# Mutating a nanobody against LolA

The target is the outer membrane lipoprotein carrier protein LolA, from Pseudomonadota.

Target sequence: MKNLFKISCALIFSLVAFNSNTHATPSQKTLKMLEDYLNKAHTLTADFEQIDNNGKLSHGKFYLSRPGKLRLQYTDPNPLLIVADGEFLIHHDPSTKEITTMAISETPAEFILRHTINFKEDIKVIKFQEEQNFYKVTLAKTATAEAGTLMLKFSKAPLQLIQWIVIDAQGLDTTVNLTNLKTNAILNEKLFIFKEVSNF

Starting nanobody, numbered sequentially: QVKLQESGGGLVQPGESLTLSCAVSVRLIFIDYLGWYRQAPGKQREMVASINDDGSTKYLDSVKGRFTVSRDNTKNTVKLQMNSLKPEDTAIYYCNAVRDFFDNKKDYWGQGTQVTVSS

Structure prediction before any mutation:
Amino acid sequence: MKNLFKISCALIFSLVAFNSNTHATPSQKTLKMLEDYLNKAHTLTADFEQIDNNGKLSHGKFYLSRPGKLRLQYTDPNPLLIVADGEFLIHHDPSTKEITTMAISETPAEFILRHTINFKEDIKVIKFQEEQNFYKVTLAKTATAEAGTLMLKFSKAPLQLIQWIVIDAQGLDTTVNLTNLKTNAILNEKLFIFKEVSNF
Amino acid sequence: QVKLQESGGGLVQPGESLTLSCAVSVRLIFIDYLGWYRQAPGKQREMVASINDDGSTKYLDSVKGRFTVSRDNTKNTVKLQMNSLKPEDTAIYYCNAVRDFFDNKKDYWGQGTQVTVSS
């Protein structure tokens, strides 16, 4: 059955070059709309649920203030904290008491934290999918595509970012589902300042 | 853990109705396909009904018109309404959730619930 239909209907598919673009080439108009949506959302808040590569489920609160500021506050049983303060991304695991710090520019989160988001310059759209109710855009950095990929999922009505999936360099996936999303609320800047919490 | 828990199975007479329910620990709008499979003794597991994230449904031919799959995003449940049950519908029924991203699929299964239609 594979590829059986692509050649047998030559009259209906007389534009073979056009047919070859139906799955892989996103329209510039739709990508521009998604860019505009992301760029107009100067702050974001949401509830999130996370599914790791092994199906472990976690929940928390997500806060973003572009540029450079993010908070992922996990709830029980493991209250992880991830904060981007404008320059560094800090990961605090209270269960191990580990604190890991990275430059934002070296993290997958860098893309969503940019002042201006576009899907062209240093970013490659490796797949675009339009479904009845959703858009899915799969991204990688042009220079380091093997370092990982990011998929963004948007609802159509209303247009909202509802999910991202990161696949890291080892092929492990992490999925974050967003609910109760709000854009452009005024956020307390203390959300984006890391404070070491010695008590749970 | 992503978790699926079926309920509503049991023993019924031919022609009766039964409603299966599946509680899912991930919000349903993030699941690409939800559905029900069944396995009778000595047979392969077969798809009975599925519903995708846009509400489109598919059914096994032998249950079409008798079974209805639905999802309730508020209660985070998937249901299978089974009407006009026949002895050949006797099986263990499994809830299934599929996440389909990039070129990967992640399948999640419940433990199953027994449906027995007496002959």

Nothing here is measured: all structures and effects on binding are a model's predictions.

## p.Phe30Glu

If the starting nanobody, our first baseline, acquires p.Phe30Glu, which way does binding move?

Result: Sharply downward, most likely.

In CDR1, Phe30 rests against LolA's Ile162, Asn177 and Thr179. With glutamate, no reliable binding pose emerges, plausibly because a charge is a poor substitute for a ring on this uncharged patch. Phe30 stays.

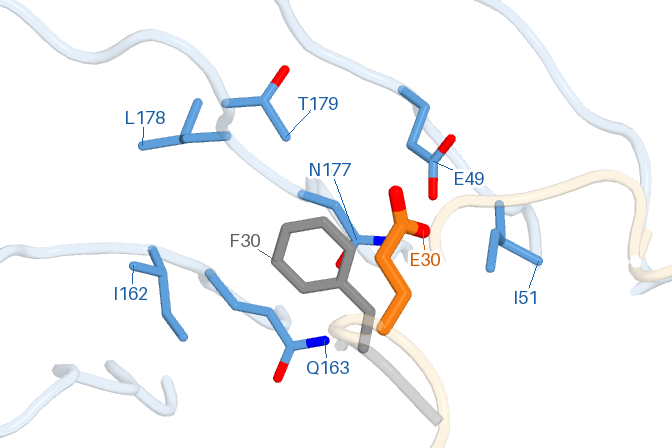
p.Phe30Glu laid onto the baseline pose, with the old side chain gray, the new one orange and LolA residues, including Ile162, Asn177 and Thr179, blue. Each close-up shows one of several predicted models, with close polar atoms joined by dashes; the text goes by what most predictions agree on, which may be fewer bonds.

## p.Phe30Tyr and p.Lys106Arg

Would you expect this pair to destabilise the complex?

Result: No, stability likely stays about the same.

Tyr30 keeps a ring, lies against LolA's Ile51, Thr175 and Asn177, and hydrogen-bonds to its Glu49. In CDR3, Arg106 preserves lysine's salt bridge to target Asp173, trading hydrogen bonds with target Asn53 for one to the Gly171 backbone. The baseline is unchanged.

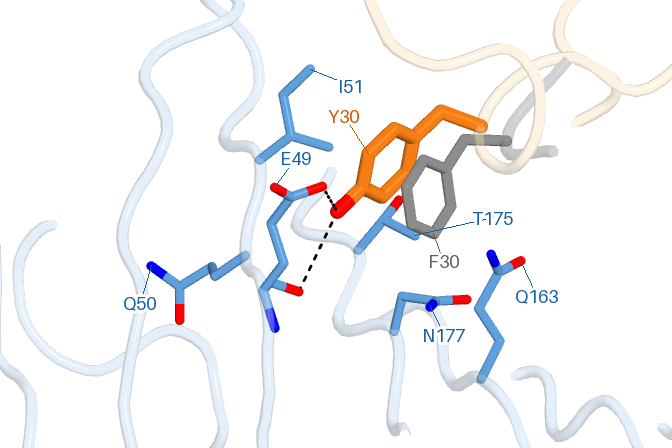
p.Phe30Tyr near LolA's Glu49, Ile51 and Asn177, with the old binder laid onto the new pose.

## p.Ile29Leu, p.Phe30Val and p.Phe101Tyr

Are these mutations likely to reinforce the interaction?

Result: No, it is likely severely undermined.

In the baseline, Ile29 only grazes LolA, while Phe30 and CDR3's Phe101 sit against its strands. The variant cannot be placed with confidence. Losing the ring at position 30 again is a reasonable suspect, but the effects cannot be separated. All three are dropped.

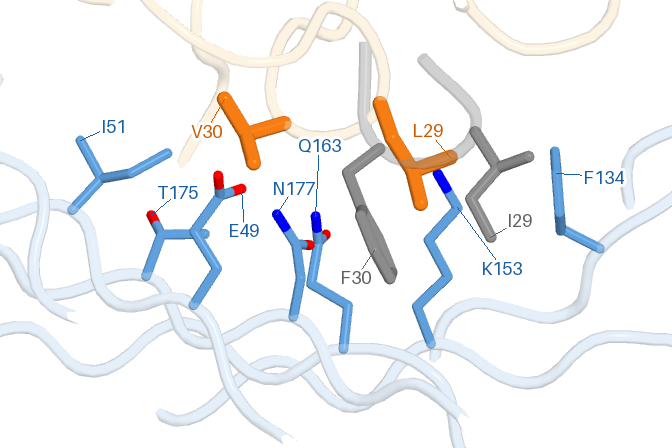
p.Phe30Val and p.Ile29Leu, with LolA's Ile51, Phe134, Lys153 and Asn177.

## p.Asp32Asn, p.Asp54Thr and p.Arg99Trp

Suppose the baseline takes on these three: where does binding go?

Result: Downward, most likely.

Neutral Asn32 in CDR1 gives up a salt bridge to target Lys136. In CDR3, Trp99 merely brushes target Ile51, whereas arginine packs there and hydrogen-bonds to target Thr175. CDR2's Thr54 still touches target Gln132. Either lost polar link could matter, and the variant is set aside.

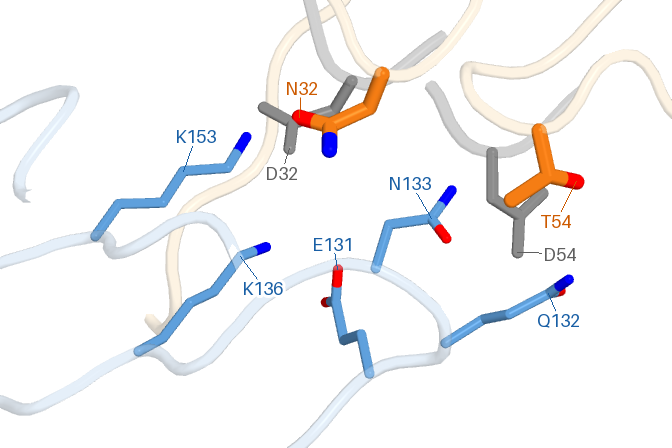
p.Asp54Thr and p.Asp32Asn, with LolA's Gln132, Lys136 and Lys153.

## p.Asp100Glu

Should we expect p.Asp100Glu in CDR3 to destabilise the complex?

Result: No, the complex is likely stabilised.

Glutamate carries the same charge one carbon farther out, and both residues only skim target Lys136. Elsewhere, binder Phe102 gains contact with target Thr149, and binder Lys106 loses a hydrogen bond to target Asn53. These contacts do not clearly explain the gain. Glu100 joins the baseline.

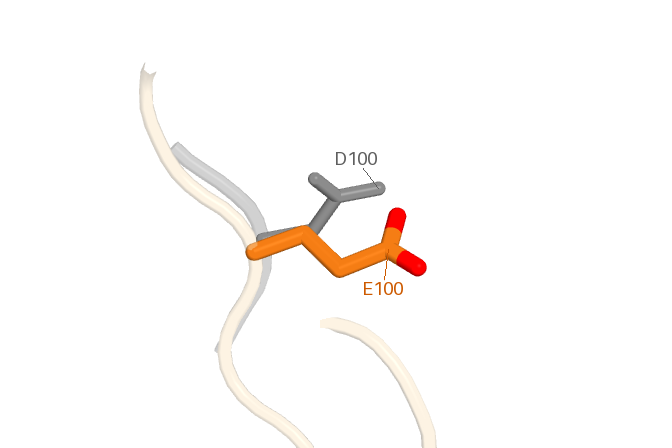
p.Asp100Glu, with no LolA residue close enough to be drawn.

## p.Asp53Tyr, p.Asp54Glu and p.Phe102Tyr

Is this trio likely to strengthen the interaction?

Result: No, it is likely left much as it is.

In CDR2, Tyr53 replaces a like-charge encounter with target Glu131 with a hydrogen bond, and Glu54 bonds to the backbone of target Gln132. In CDR3, Tyr102 leaves LolA's Thr149, Met151, Ile165 and Ile167, keeping Thr138 and reaching Ile126. Gains and losses may cancel. None is kept.

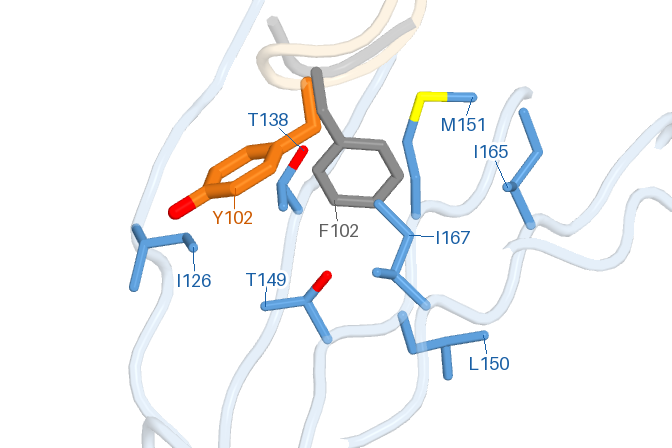
p.Phe102Tyr, with LolA's Ile126, Thr138 and Met151.

## p.Phe30Tyr and p.Arg99Lys

If the baseline acquires this pair, which direction does binding take?

Result: Steeply downward, most likely.

Tyr30 again hydrogen-bonds to target Glu49. Lys99 keeps the bond to target Thr175 and pairs with target Asp173, but lacks arginine's packing against target Ile51. The pose shifts, and the binder's Gln1 and Val2 lose some contacts. Since Tyr30 is tolerated in an earlier pair, suspicion leans toward Lys99. Both are discarded.

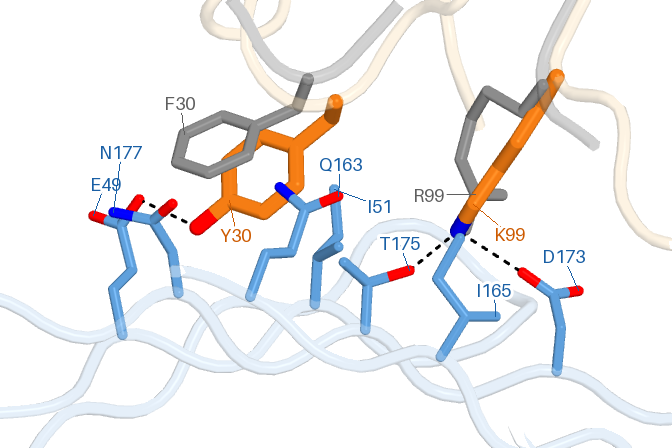
p.Phe30Tyr and p.Arg99Lys near LolA's Glu49, Asp173 and Thr175, with the old binder laid onto the new pose.

## p.Phe102Tyr

Would p.Phe102Tyr alone destabilise the complex?

Result: Yes, the complex is likely destabilised.

Phe102 nestles among LolA's Thr138, Thr149, Met151, Ile165 and Ile167, of which tyrosine retains only Thr138. The added hydroxyl probably suits this largely hydrophobic patch poorly. The baseline stands.

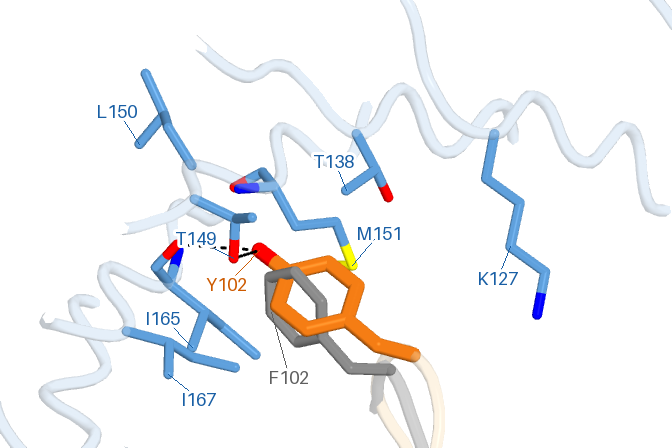
p.Phe102Tyr, with LolA's Thr138, Met151, Ile165 and Ile167.

## p.Ile29Tyr and p.Phe102Tyr

Is the interaction likely to be reinforced by these two tyrosines?

Result: Yes, likely reinforced.

Where Ile29 hardly meets LolA, Tyr29 hydrogen-bonds to target Glu49, leans on target Asn177 and bonds through its backbone to target Gln163. The pose shifts, with Tyr102 against LolA's Ile126, Lys127 and Thr138. Because p.Phe102Tyr alone sets the same baseline back, the gain points to Tyr29. Both are carried forward.

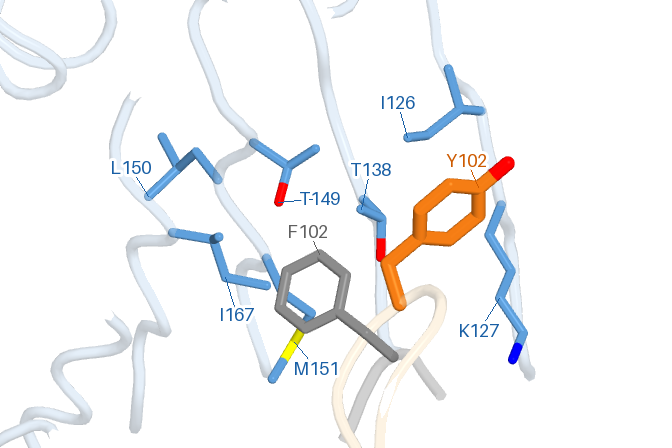
p.Phe102Tyr, with LolA's Ile126, Lys127 and Thr138.

## p.Tyr29Ile, p.Asp53Glu and p.Arg99Gln

Imagine the baseline with these three mutations: how does binding move?

Result: Far downward, most likely.

Reverting position 29 removes the tyrosine's hydrogen bonds. Asp53 now pairs with target Lys136 and Lys153, but Glu53 reaches only Lys153. Gln99 touches target Ile165 while forfeiting arginine's links to LolA's Ile51, Asp173 and Thr175. The pose moves, and any of these losses could contribute. None is adopted.

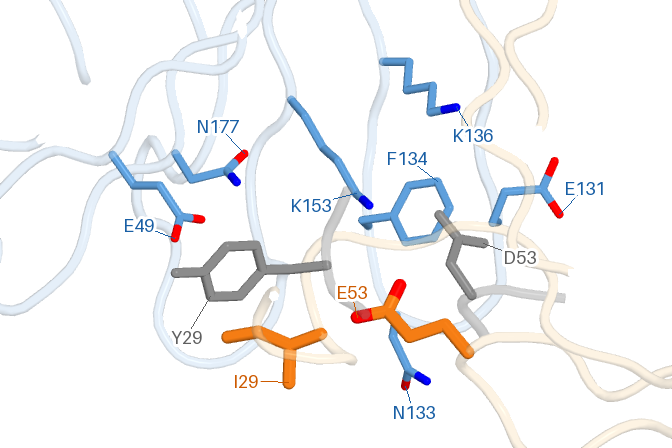
p.Asp53Glu and p.Tyr29Ile, with LolA's Glu49, Lys136 and Lys153.

## p.Lys106Ser

Would you expect p.Lys106Ser to make the complex less stable?

Result: Yes, it is likely greatly destabilised.

Lys106 forms a salt bridge with target Asp173 and hydrogen bonds with target Asn53. Short, neutral serine makes no lasting contact, suggesting that this site needs reach and positive charge, both of which arginine also offers. Lys106 remains.

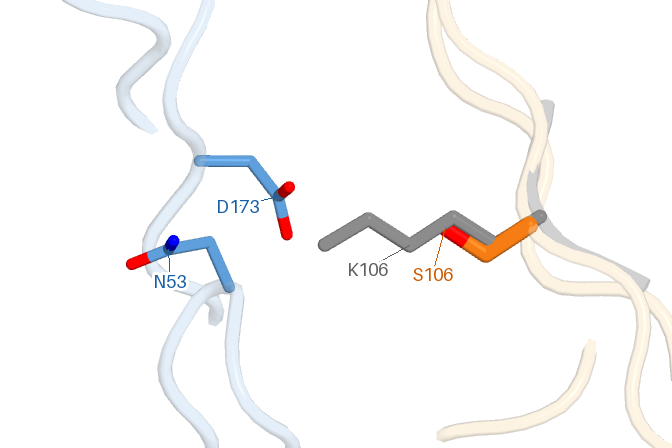
p.Lys106Ser, with LolA's Asn53 and Asp173.

## p.Phe101Gly

Is p.Phe101Gly likely to reinforce the interaction?

Result: No, it is likely badly undermined.

Phe101 covers LolA's Ile165, Ile167 and Asp173, while glycine scarcely reaches Asp173. The binder's Arg99 and Lys106 each lose a hydrogen bond too, so removing the ring may both strip away hydrophobic packing and loosen CDR3. Phe101 is retained.

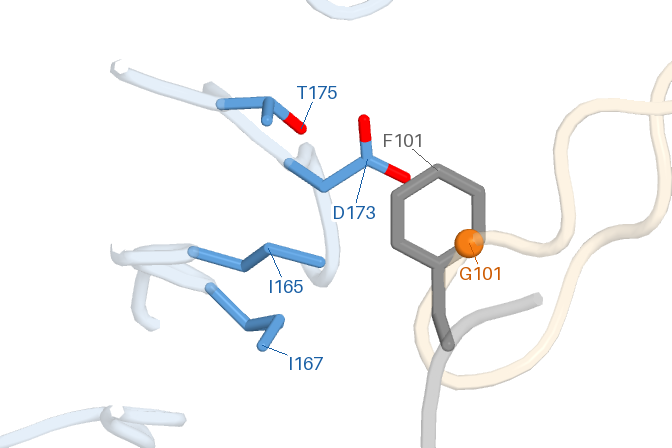
p.Phe101Gly, with LolA's Ile165, Ile167 and Asp173.

## p.Asn104Tyr, p.Lys105Thr and p.Asp107Glu

If CDR3 acquires these three mutations, which way does binding go?

Result: Upward, most likely.

None of the original residues holds a steady contact with LolA. Tyr104 lies against target Ile167 and Asp173 and hydrogen-bonds to the latter, while Thr105 and Glu107 remain unengaged. The pose shifts, and binder Arg99 loses its salt bridge to Asp173. Tyr104 is the plausible contributor, though it is not tested alone. All three enter the baseline.

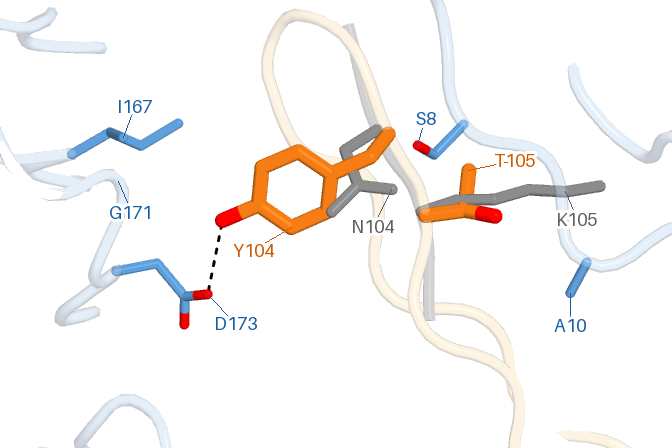
p.Asn104Tyr and p.Lys105Thr, with LolA's Ile167, Gly171 and Asp173 and the old binder laid onto the new pose.

## p.Lys106Glu

Should p.Lys106Glu destabilise the complex?

Result: Yes, it is likely strongly destabilised.

Lys106 pairs with target Asp173 and bonds to the backbone of target Asn53. Reversing the charge leaves no trustworthy pose, presumably because one acid would face another. The baseline keeps its lysine.

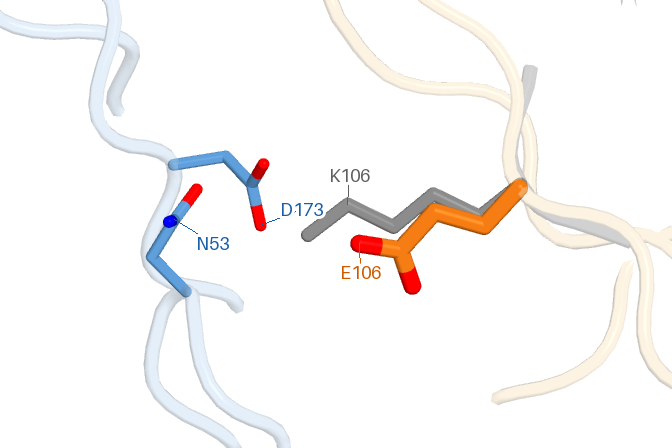
p.Lys106Glu laid onto the baseline pose, with LolA's Asn53 and Asp173.

## p.Asp53Tyr

Is p.Asp53Tyr by itself likely to strengthen the interaction?

Result: No, it is likely undermined.

In a shifted pose, Tyr53 still touches target Phe134 but lacks aspartate's salt bridges to target Lys136 and Lys153. That seems to outweigh any relief from the nearby negative charge of target Glu131. The earlier trio containing Tyr53 starts from a baseline without those bridges, which may explain its flat outcome. Asp53 stays.

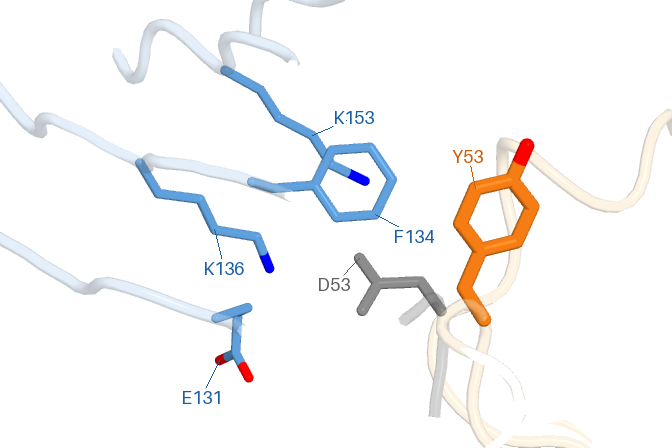
p.Asp53Tyr, with LolA's Glu131, Phe134, Lys136 and Lys153.

## p.Tyr29Thr and p.Asp32Ala

Suppose CDR1 takes on this pair: where does binding head?

Result: Downward, most likely.

Thr29 keeps its backbone bond to target Gln163 and hydrogen-bonds to target Asn177, but loses target Glu49, which pairs with binder Arg27 as the pose shifts. Ala32 abandons the salt bridge to target Lys136. The new contacts apparently fail to cover the losses, and neither mutation is kept.

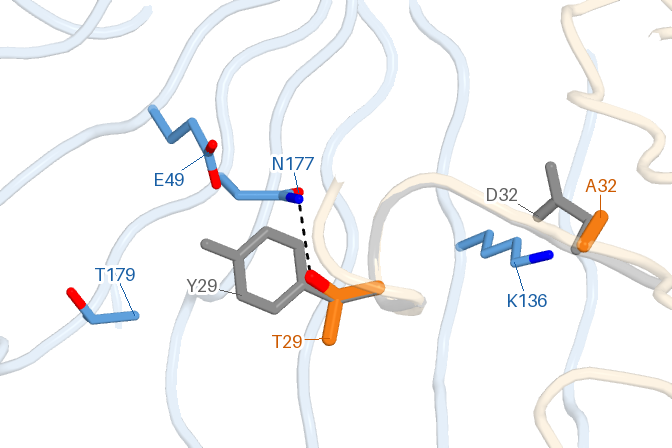
p.Tyr29Thr and p.Asp32Ala, with LolA's Glu49, Lys136 and Asn177.

## p.Asp32Glu, p.Tyr104Phe and p.Glu107Asp

Would you expect these three to destabilise the complex?

Result: Yes, the complex is likely destabilised.

Glu32 preserves the salt bridge to target Lys136, and binder position 107 still has no steady partner. Phe104 stays against target Ile167 and Asp173 but cannot hydrogen-bond to the acid. The missing hydroxyl is a plausible cause, though the companion mutations and a pose shift leave that open. The baseline holds.

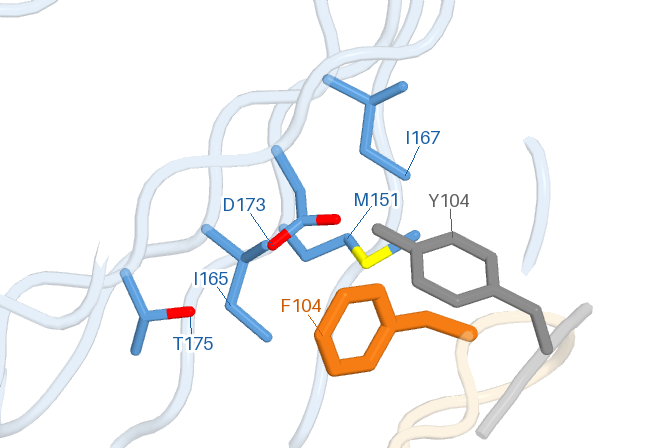
p.Tyr104Phe near LolA's Ile167 and Asp173, with the old binder laid onto the new pose.

## The overall best design

The best design carries p.Ile29Tyr, p.Asp100Glu, p.Phe102Tyr, p.Asn104Tyr, p.Lys105Thr and p.Asp107Glu. It is predicted to bind far better than the starting nanobody, with a confidently modelled interface.

Final sequence: QVKLQESGGGLVQPGESLTLSCAVSVRLYFIDYLGWYRQAPGKQREMVASINDDGSTKYLDSVKGRFTVSRDNTKNTVKLQMNSLKPEDTAIYYCNAVREFYDYTKEYWGQGTQVTVSS

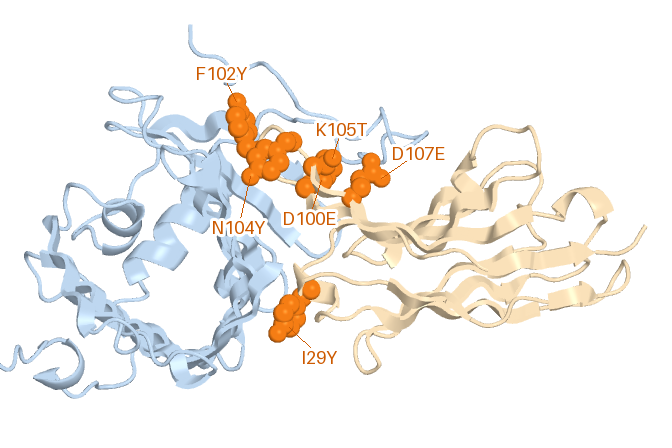
The whole final complex, with LolA pale blue, the nanobody pale orange and side chains that differ from the start as orange spheres.

## What LolA wants from a binder

The predictions favor aromatic rings against LolA's strands: binder Phe30 by target Ile51 and Asn177, and binder Phe101 by target Ile165. They also favor tyrosine where it can both pack and hydrogen-bond to an acid, as binder Tyr29 does with target Glu49. Binder Tyr104 does the same with target Asp173, though its own benefit is less certain.

Around those rings, the predictions favor matching charges: a long, positive side chain at binder position 106 for target Asp173, and aspartate at binder position 53, and probably an acid at 32, for the target's Lys136 and Lys153 patch. Binder Glu100 is preferred to aspartate for unclear reasons, and Arg99 looks worth keeping, although it is never changed alone.

The changes to avoid, by these predictions, are removing the binder's rings at 30 or 101, neutralising or reversing the charge at 106, giving up the salt bridges at 53, and introducing Tyr102 on its own.